# Refining a nanobody against an HTH CENPB-type domain

The target is an HTH CENPB-type domain-containing protein from Glomeromycetes fungi, and the sequence used here may be just one domain of it. The site is mostly helical and mixes nonpolar, polar and charged side chains.

Target sequence: MSTNIISESKRIIPEIKTLLECMFHTGIANPRQKMSAQEMREELLLRESRGEINIDDIPKESTIANWITTFSRKWKQSMALRNIEEAEKE

The binder is a 117-residue nanobody that starts as: QVQLVESGGGLVQPGGSLRLSCAASRSLFDFIMVGWYRQAPGKERESVASHFIDGFIDYADSVKGRFTISRDNAKNTVYLQMNSLKPEDTAVYYCTTADLKTRRLSWGQGTQVTVSS

Here is the predicted structure of the unmutated complex.
Amino acid sequence: MSTNIISESKRIIPEIKTLLECMFHTGIANPRQKMSAQEMREELLLRESRGEINIDDIPKESTIANWITTFSRKWKQSMALRNIEEAEKE
Amino acid sequence: QVQLVESGGGLVQPGGSLRLSCAASRSLFDFIMVGWYRQAPGKERESVASHFIDGFIDYADSVKGRFTISRDNAKNTVYLQMNSLKPEDTAVYYCTTADLKTRRLSWGQGTQVTVSS
Repeated sequence: MSTNIISESKRIIPEIKTLLECMFHTGIANPRQKMSAQEMREELLLRESRGEINIDDIPKESTIANWITTFSRKWKQSMALRNIEEAEKE
Repeated sequence: QVQLVESGGGLVQPGGSLRLSCAASRSLFDFIMVGWYRQAPGKERESVASHFIDGFIDYADSVKGRFTISRDNAKNTVYLQMNSLKPEDTAVYYCTTADLKTRRLSWGQGTQVTVSS
């Protein structure tokens, strides 16, 4: 019956987390390339079709959207301190 | 293609410090992310510290406050200062980059860090 399947399906595995962070920061570096949760998931599916990642590791679109919201707040907090420090260079 | 050469690993006592270096063969501005991963025997590879091109830095919770990533853009070199080392930090540490355009990850060969009395 039950293998001890870990029910922590909410966890985004490290490789996927790194890809999501890179996709997020692509949009910071170039706003014209900002990616929605849907677009991020489509990129993951493309990588899966090339055998680079496993389909079972690809989060649902809603999970990615929630991750973007949480990560964006973390990013804004961090960059507020950095922007104060870097203001004179702009 | 980028070449990444790590150095600075070794054997150190608990509570000790090490500084890892990673020399890249290209400008660090060619990457959306430069960072450090580690892999202990029998464990998944995990992100330790990531420095993004916009200046954002993300640390694993387990190293926050003890490890510091930095970069020297003129030397194309990324550093990881590791303080208050614990046996749990024992792993092979890999320098990692993500290409600015493709986000493709590149990896160095790794440098062994062993924390043991």

Every structure and shift in binding described here comes from computation, not experiment. Each step makes one change to the template, the best design so far.

## CDR1 and the target's Cys22 and His25

The first step is I32V. The binder's Ile32 rests against the target's Cys22 and His25. The predicted verdict is improved binding, and the variant becomes the template. Valine keeps both contacts with one carbon fewer. Elsewhere, the binder's Asp54 settles against His25, while its Arg103 loses a hydrogen bond to the target's Thr26. The smaller side chain may let the surfaces sit closer.

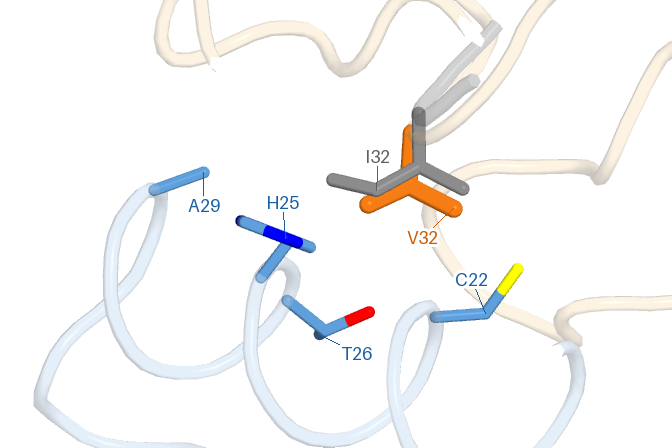
I32V beside the target's Cys22, His25 and Thr26, with the old side chain gray, the new one orange and target residues blue. Here and below, any dashes link polar atoms that lie close in one sampled model; the description keeps to bonds found in a majority of the models.

V32L replaces the valine lying on those same two target residues. Introducing it lowers predicted affinity, so Val32 stays. Leucine touches both partners, and the binder's Arg103 gains polar contacts, but its Asp54 no longer leans on the target's His25. Close fit seems to matter more than the added bonds.

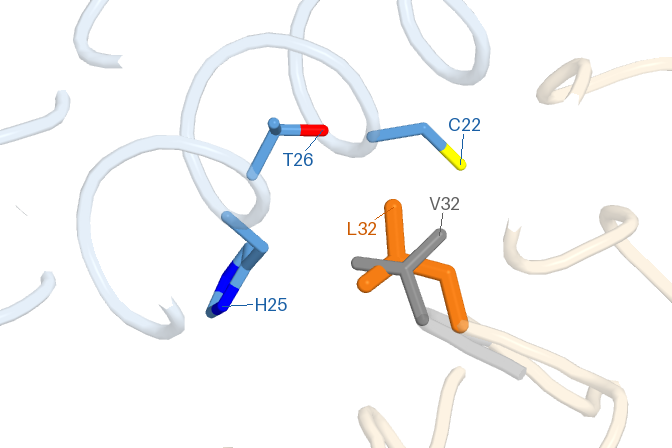
V32L beside the target's Cys22, His25 and Thr26.

## The charged flanks

D58Y replaces a CDR2 aspartate that forms a salt bridge with the target's Lys17 but lies near its similarly charged Glu21. The change is worth a look, because it hardly moves predicted binding, and the template stands. Tyrosine only grazes Lys17. Losing an attraction and a repulsion together may roughly cancel out.

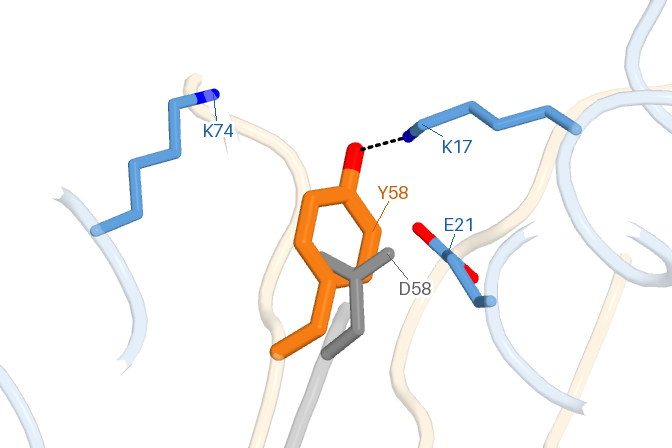
D58Y near the target's Lys17, Glu21 and Lys74.

In CDR3, T102W enlarges a threonine whose backbone hydrogen-bonds to the target's Arg47. The computed verdict is reduced binding, so Thr102 remains. Tryptophan keeps that bond, reaches the target's Cys22, Met23 and Met35, and both touches and hydrogen-bonds to its Thr26. However, the binder's Arg103 loses its hold on Cys22 and Met23, suggesting that the ring gains contacts by displacing a useful neighbor.

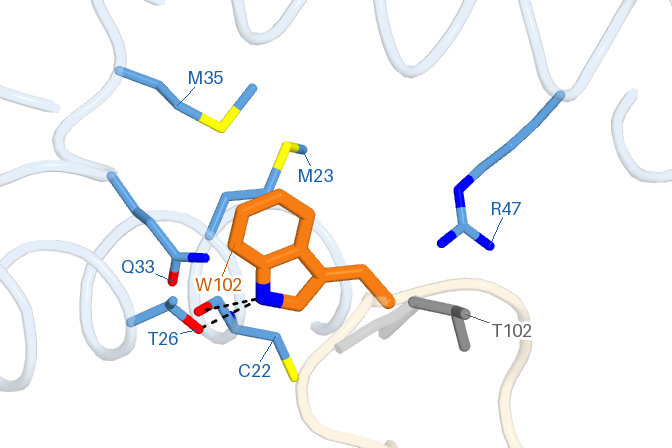
T102W near the target's Cys22, Met23, Thr26, Met35 and Arg47, with the old binder laid onto the new pose.

## CDR2 and the surface around the target's His25

F52G removes a ring that lies across the target's Glu21, Cys22 and His25. Introducing it lowers modelled affinity, and the change is dropped. Glycine makes no lasting contact, and the binder's Asp58 loses its bridge to the target's Lys17. The missing side chain probably leaves a gap.

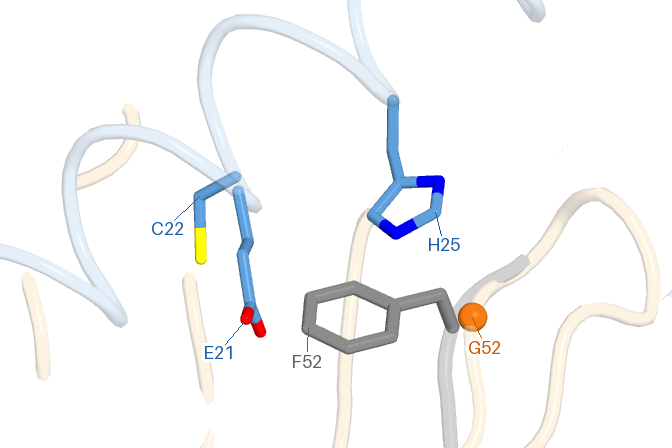
F52G opposite the target's Glu21, Cys22 and His25.

D58N neutralizes the aspartate near the target's Lys17 and Glu21 while preserving its size. It merits a look because predicted binding stays about level, and Asp58 is retained. Asparagine merely brushes both residues. As with tyrosine, the result suggests that this charge brings little net benefit.

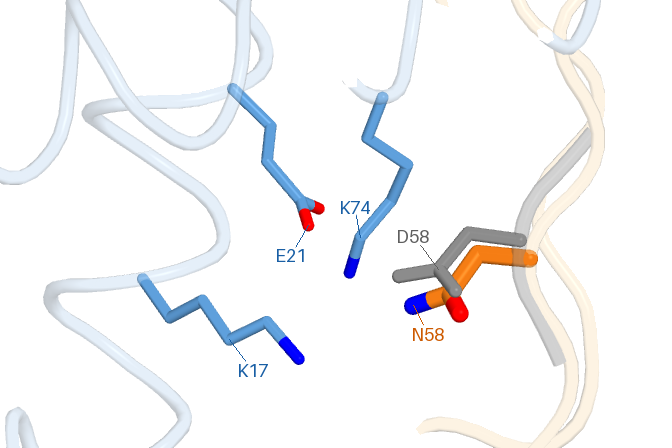
D58N near the target's Lys17, Glu21 and Lys74.

D54W replaces an aspartate that nestles against the target's His25, Ile28 and Trp75, hydrogen-bonding to both rings. The predicted verdict is greatly reduced binding, so Asp54 stays. No reliable bound arrangement emerges. Tryptophan is probably too bulky, and its side chain cannot accept hydrogen bonds as a carboxylate does.

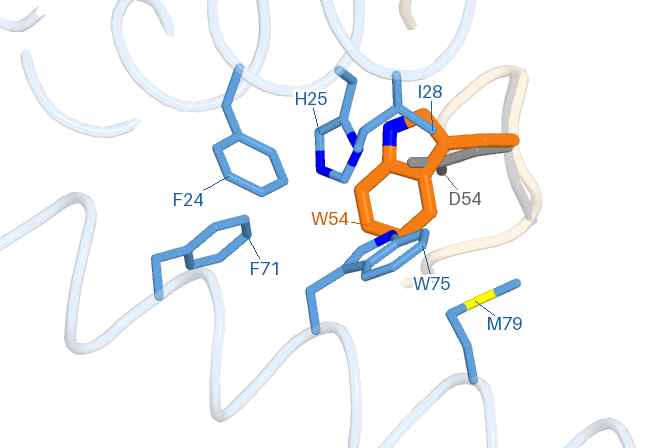
D54W laid onto the earlier design's pose, among the target's His25, Ile28, Phe71 and Trp75.

F52T puts a small, branched residue in place of the ring covering the target's Glu21, Cys22 and His25. Introducing it roughly preserves predicted affinity, and the template keeps Phe52. Threonine touches only His25. The binder's Asp58 loses its salt bridge here just as with glycine, so retaining the His25 contact may be what separates the two outcomes.

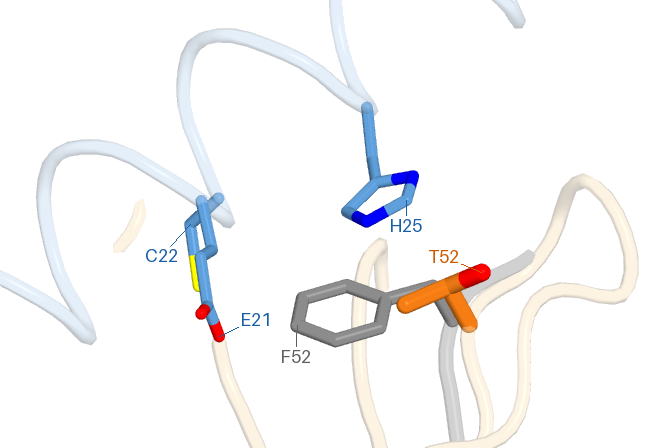
F52T opposite the target's Glu21, Cys22 and His25.

F56Y adds a hydroxyl to a ring that contacts the target's His25, Phe71, Lys74, Trp75 and Ser78. It is worth a look, because it improves predicted binding, and Tyr56 joins the template. Tyrosine keeps all those partners except Lys74. Its hydroxyl may suit the partly polar surroundings, but no new hydrogen bond appears, and the contacts do not explain the gain.

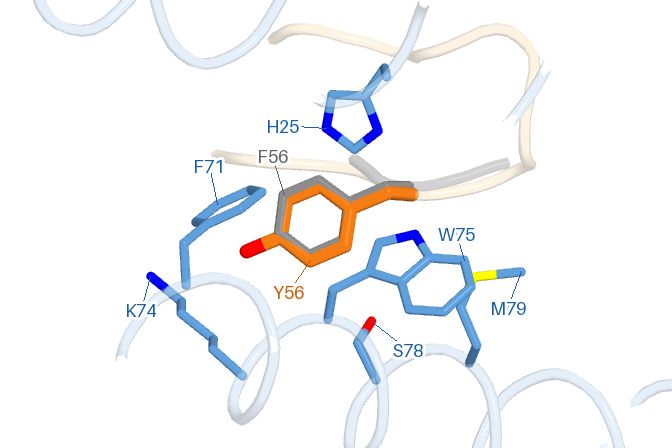
F56Y among the target's His25, Phe71, Lys74, Trp75 and Ser78.

## CDR3 and the target's Thr26 and Arg47

R103K shortens an arginine that rests on the target's Cys22 and Met23, close to the positive charge of its Arg47. The modelled verdict is improved binding, and Lys103 is carried forward. Lysine keeps both packing partners and also touches and hydrogen-bonds to the target's Thr26, with no close approach to Arg47. Better fit and less repulsion likely outweigh a lost hydrogen bond between the binder's Tyr37 and the target's Thr18.

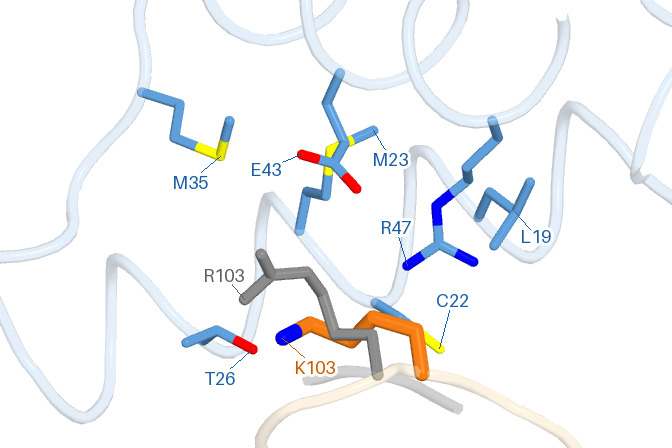
R103K near the target's Cys22, Met23, Thr26 and Arg47.

## CDR2 from the target's Glu21 to Trp75

D54Y replaces the aspartate that hydrogen-bonds to the target's His25 and Trp75. Introducing it sharply lowers predicted affinity, and the template is unchanged. The variant cannot be placed with confidence. A large ring with one hydroxyl presumably cannot stand in for a compact carboxylate.

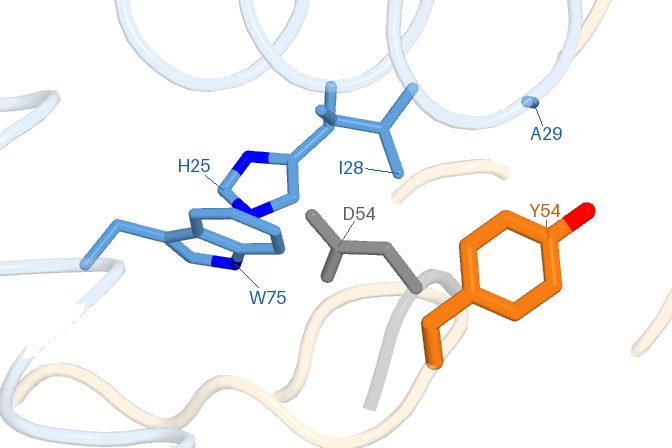
D54Y beside the target's His25, Ile28, Ala29 and Trp75.

F52S shrinks the phenylalanine, which now touches the target's Glu21 and His25. It deserves attention because it impairs predicted binding, so Phe52 stays. Serine contacts His25 and even hydrogen-bonds to it, so touching that residue is not enough. Threonine's extra methyl may supply nonpolar surface that serine lacks, although the two were tried on different templates.

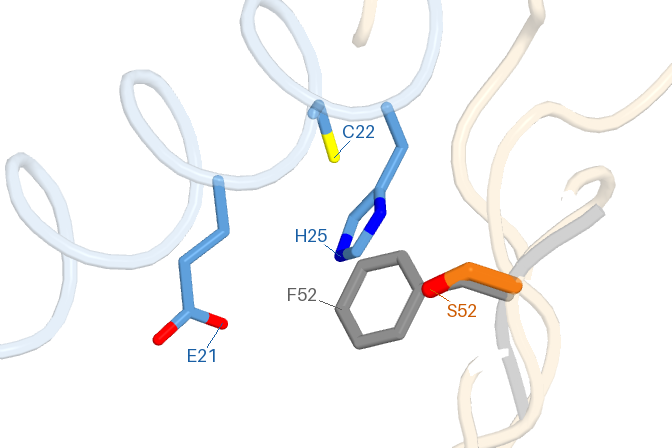
F52S opposite the target's Glu21, Cys22 and His25.

Y56H swaps the ring lying against the target's His25, Phe71, Trp75 and Ser78. The predicted verdict is much weaker binding, and Tyr56 remains. There is no trustworthy pose to inspect. Histidine is aromatic, but probably too small and polar for this patch.

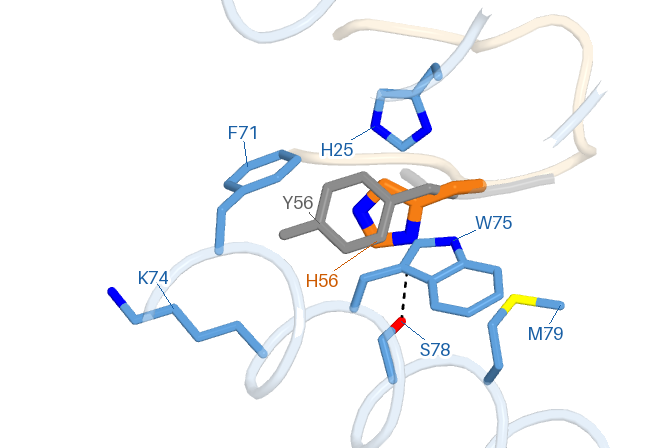
Y56H among the target's His25, Phe71, Trp75 and Ser78.

Y56E puts an acid where tyrosine meets the same target residues. Introducing it cuts computed affinity severely, and it is discarded. The binding geometry is uncertain, but burying a charge among aromatic rings would likely cost favorable contacts with water while sacrificing ring packing.

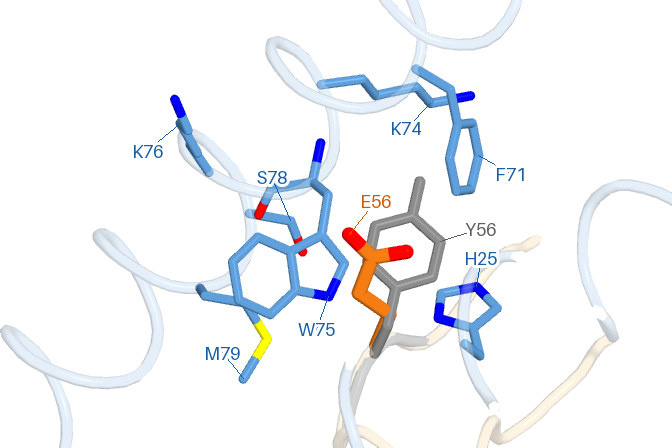
Y56E laid onto the earlier design's pose, near the target's His25, Phe71, Lys74 and Trp75.

F52P exchanges the ring on the target's Glu21 and His25 for proline. It is instructive because it badly impairs predicted binding, and the template keeps Phe52. No dependable complex emerges. Since even glycine costs less on an earlier template, proline's constrained backbone and missing amide hydrogen may distort CDR2.

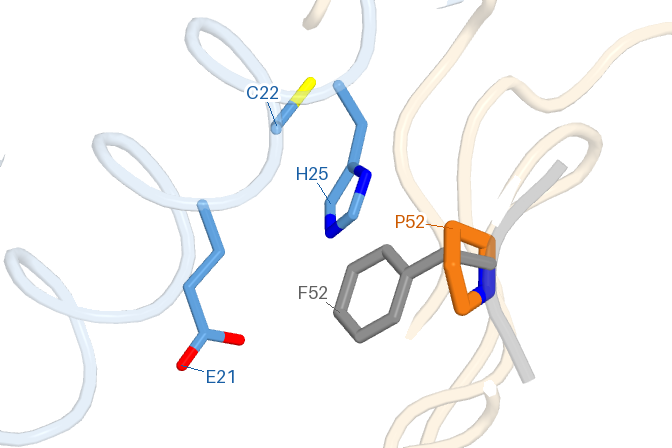
F52P opposite the target's Glu21, Cys22 and His25.

Y56F removes the hydroxyl from the tyrosine on the target's His25, Phe71, Trp75 and Ser78. The computed verdict is reduced binding, so Tyr56 stays. Phenylalanine keeps those contacts and regains the target's Lys74. The preference for tyrosine thus holds with the binder's Lys103 present, though the contacts still offer no explanation.

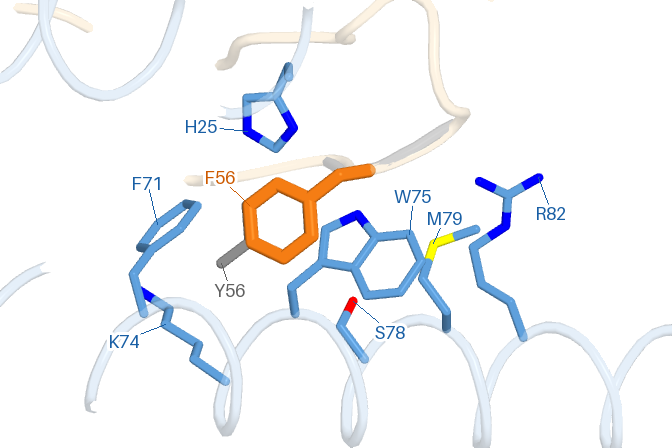
Y56F among the target's His25, Phe71, Lys74, Trp75 and Ser78.

Y56R brings a positive charge to tyrosine's place on that aromatic patch. Introducing it greatly lowers predicted affinity, and the template stands. The binder has no convincing placement. With both charges faring poorly, the patch probably prefers a broad, neutral ring.

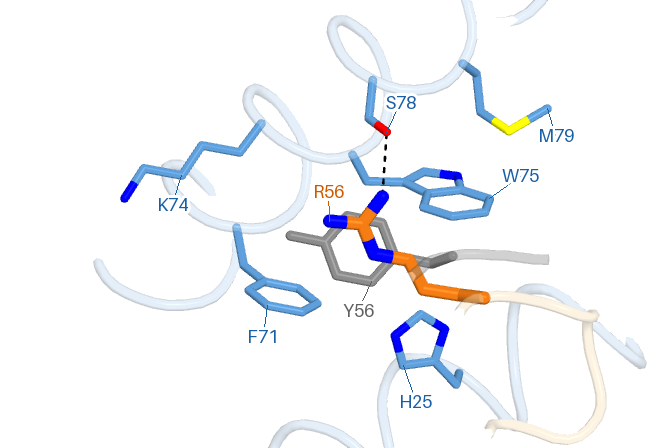
Y56R among the target's His25, Phe71, Lys74 and Trp75.

D54Q substitutes an amide for the carboxylate linking the target's His25 and Trp75. It is worth a look, because it severely impairs predicted binding, and Asp54 is kept. The pose is again unresolved. Glutamine can form hydrogen bonds, so its extra length, its lack of charge or both may be responsible.

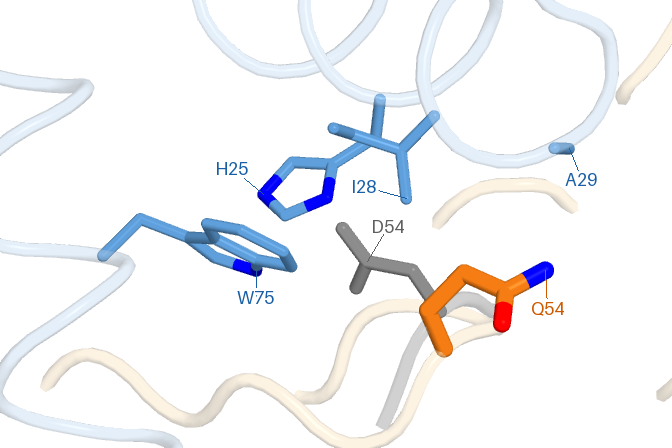
D54Q beside the target's His25, Ile28, Ala29 and Trp75.

## The whole interface

The best design carries I32V, F56Y and R103K. It has a confidently modelled interface and is predicted to bind far better than the starting nanobody.

Final sequence: QVQLVESGGGLVQPGGSLRLSCAASRSLFDFVMVGWYRQAPGKERESVASHFIDGYIDYADSVKGRFTISRDNAKNTVYLQMNSLKPEDTAVYYCTTADLKTKRLSWGQGTQVTVSS

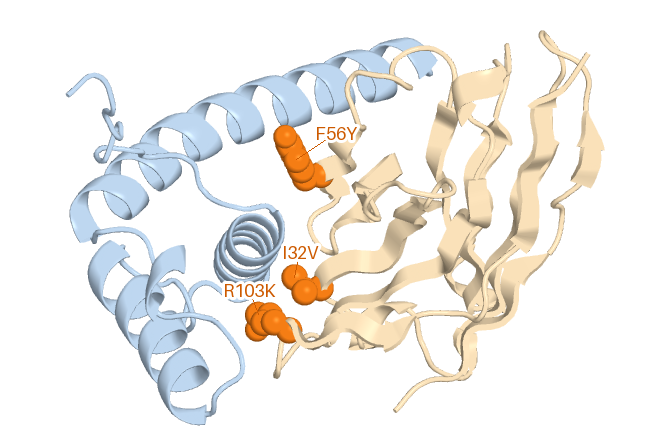
The final complex, with the target pale blue, the binder pale orange and the side chains changed by I32V, F56Y and R103K as orange spheres.

The predictions favor a binder whose CDR2 grips the target's His25 and Trp75. At binder position 54 they favor aspartate, which hydrogen-bonds to both, and at 56 a large neutral ring, with tyrosine ahead of phenylalanine. Position 52 appears to need some nonpolar surface against His25, from phenylalanine or threonine.

Around that core, they favor compact valine at binder position 32 and lysine at 103, both against the target's Cys22 and Thr26. Binder position 58 tolerates losing its charge.

They disfavor larger, neutral residues at binder position 54, histidine or charged residues at 56, and glycine, serine or proline at 52. Extra bulk at 32 or 102 is also predicted to weaken binding, even when it brings new contacts.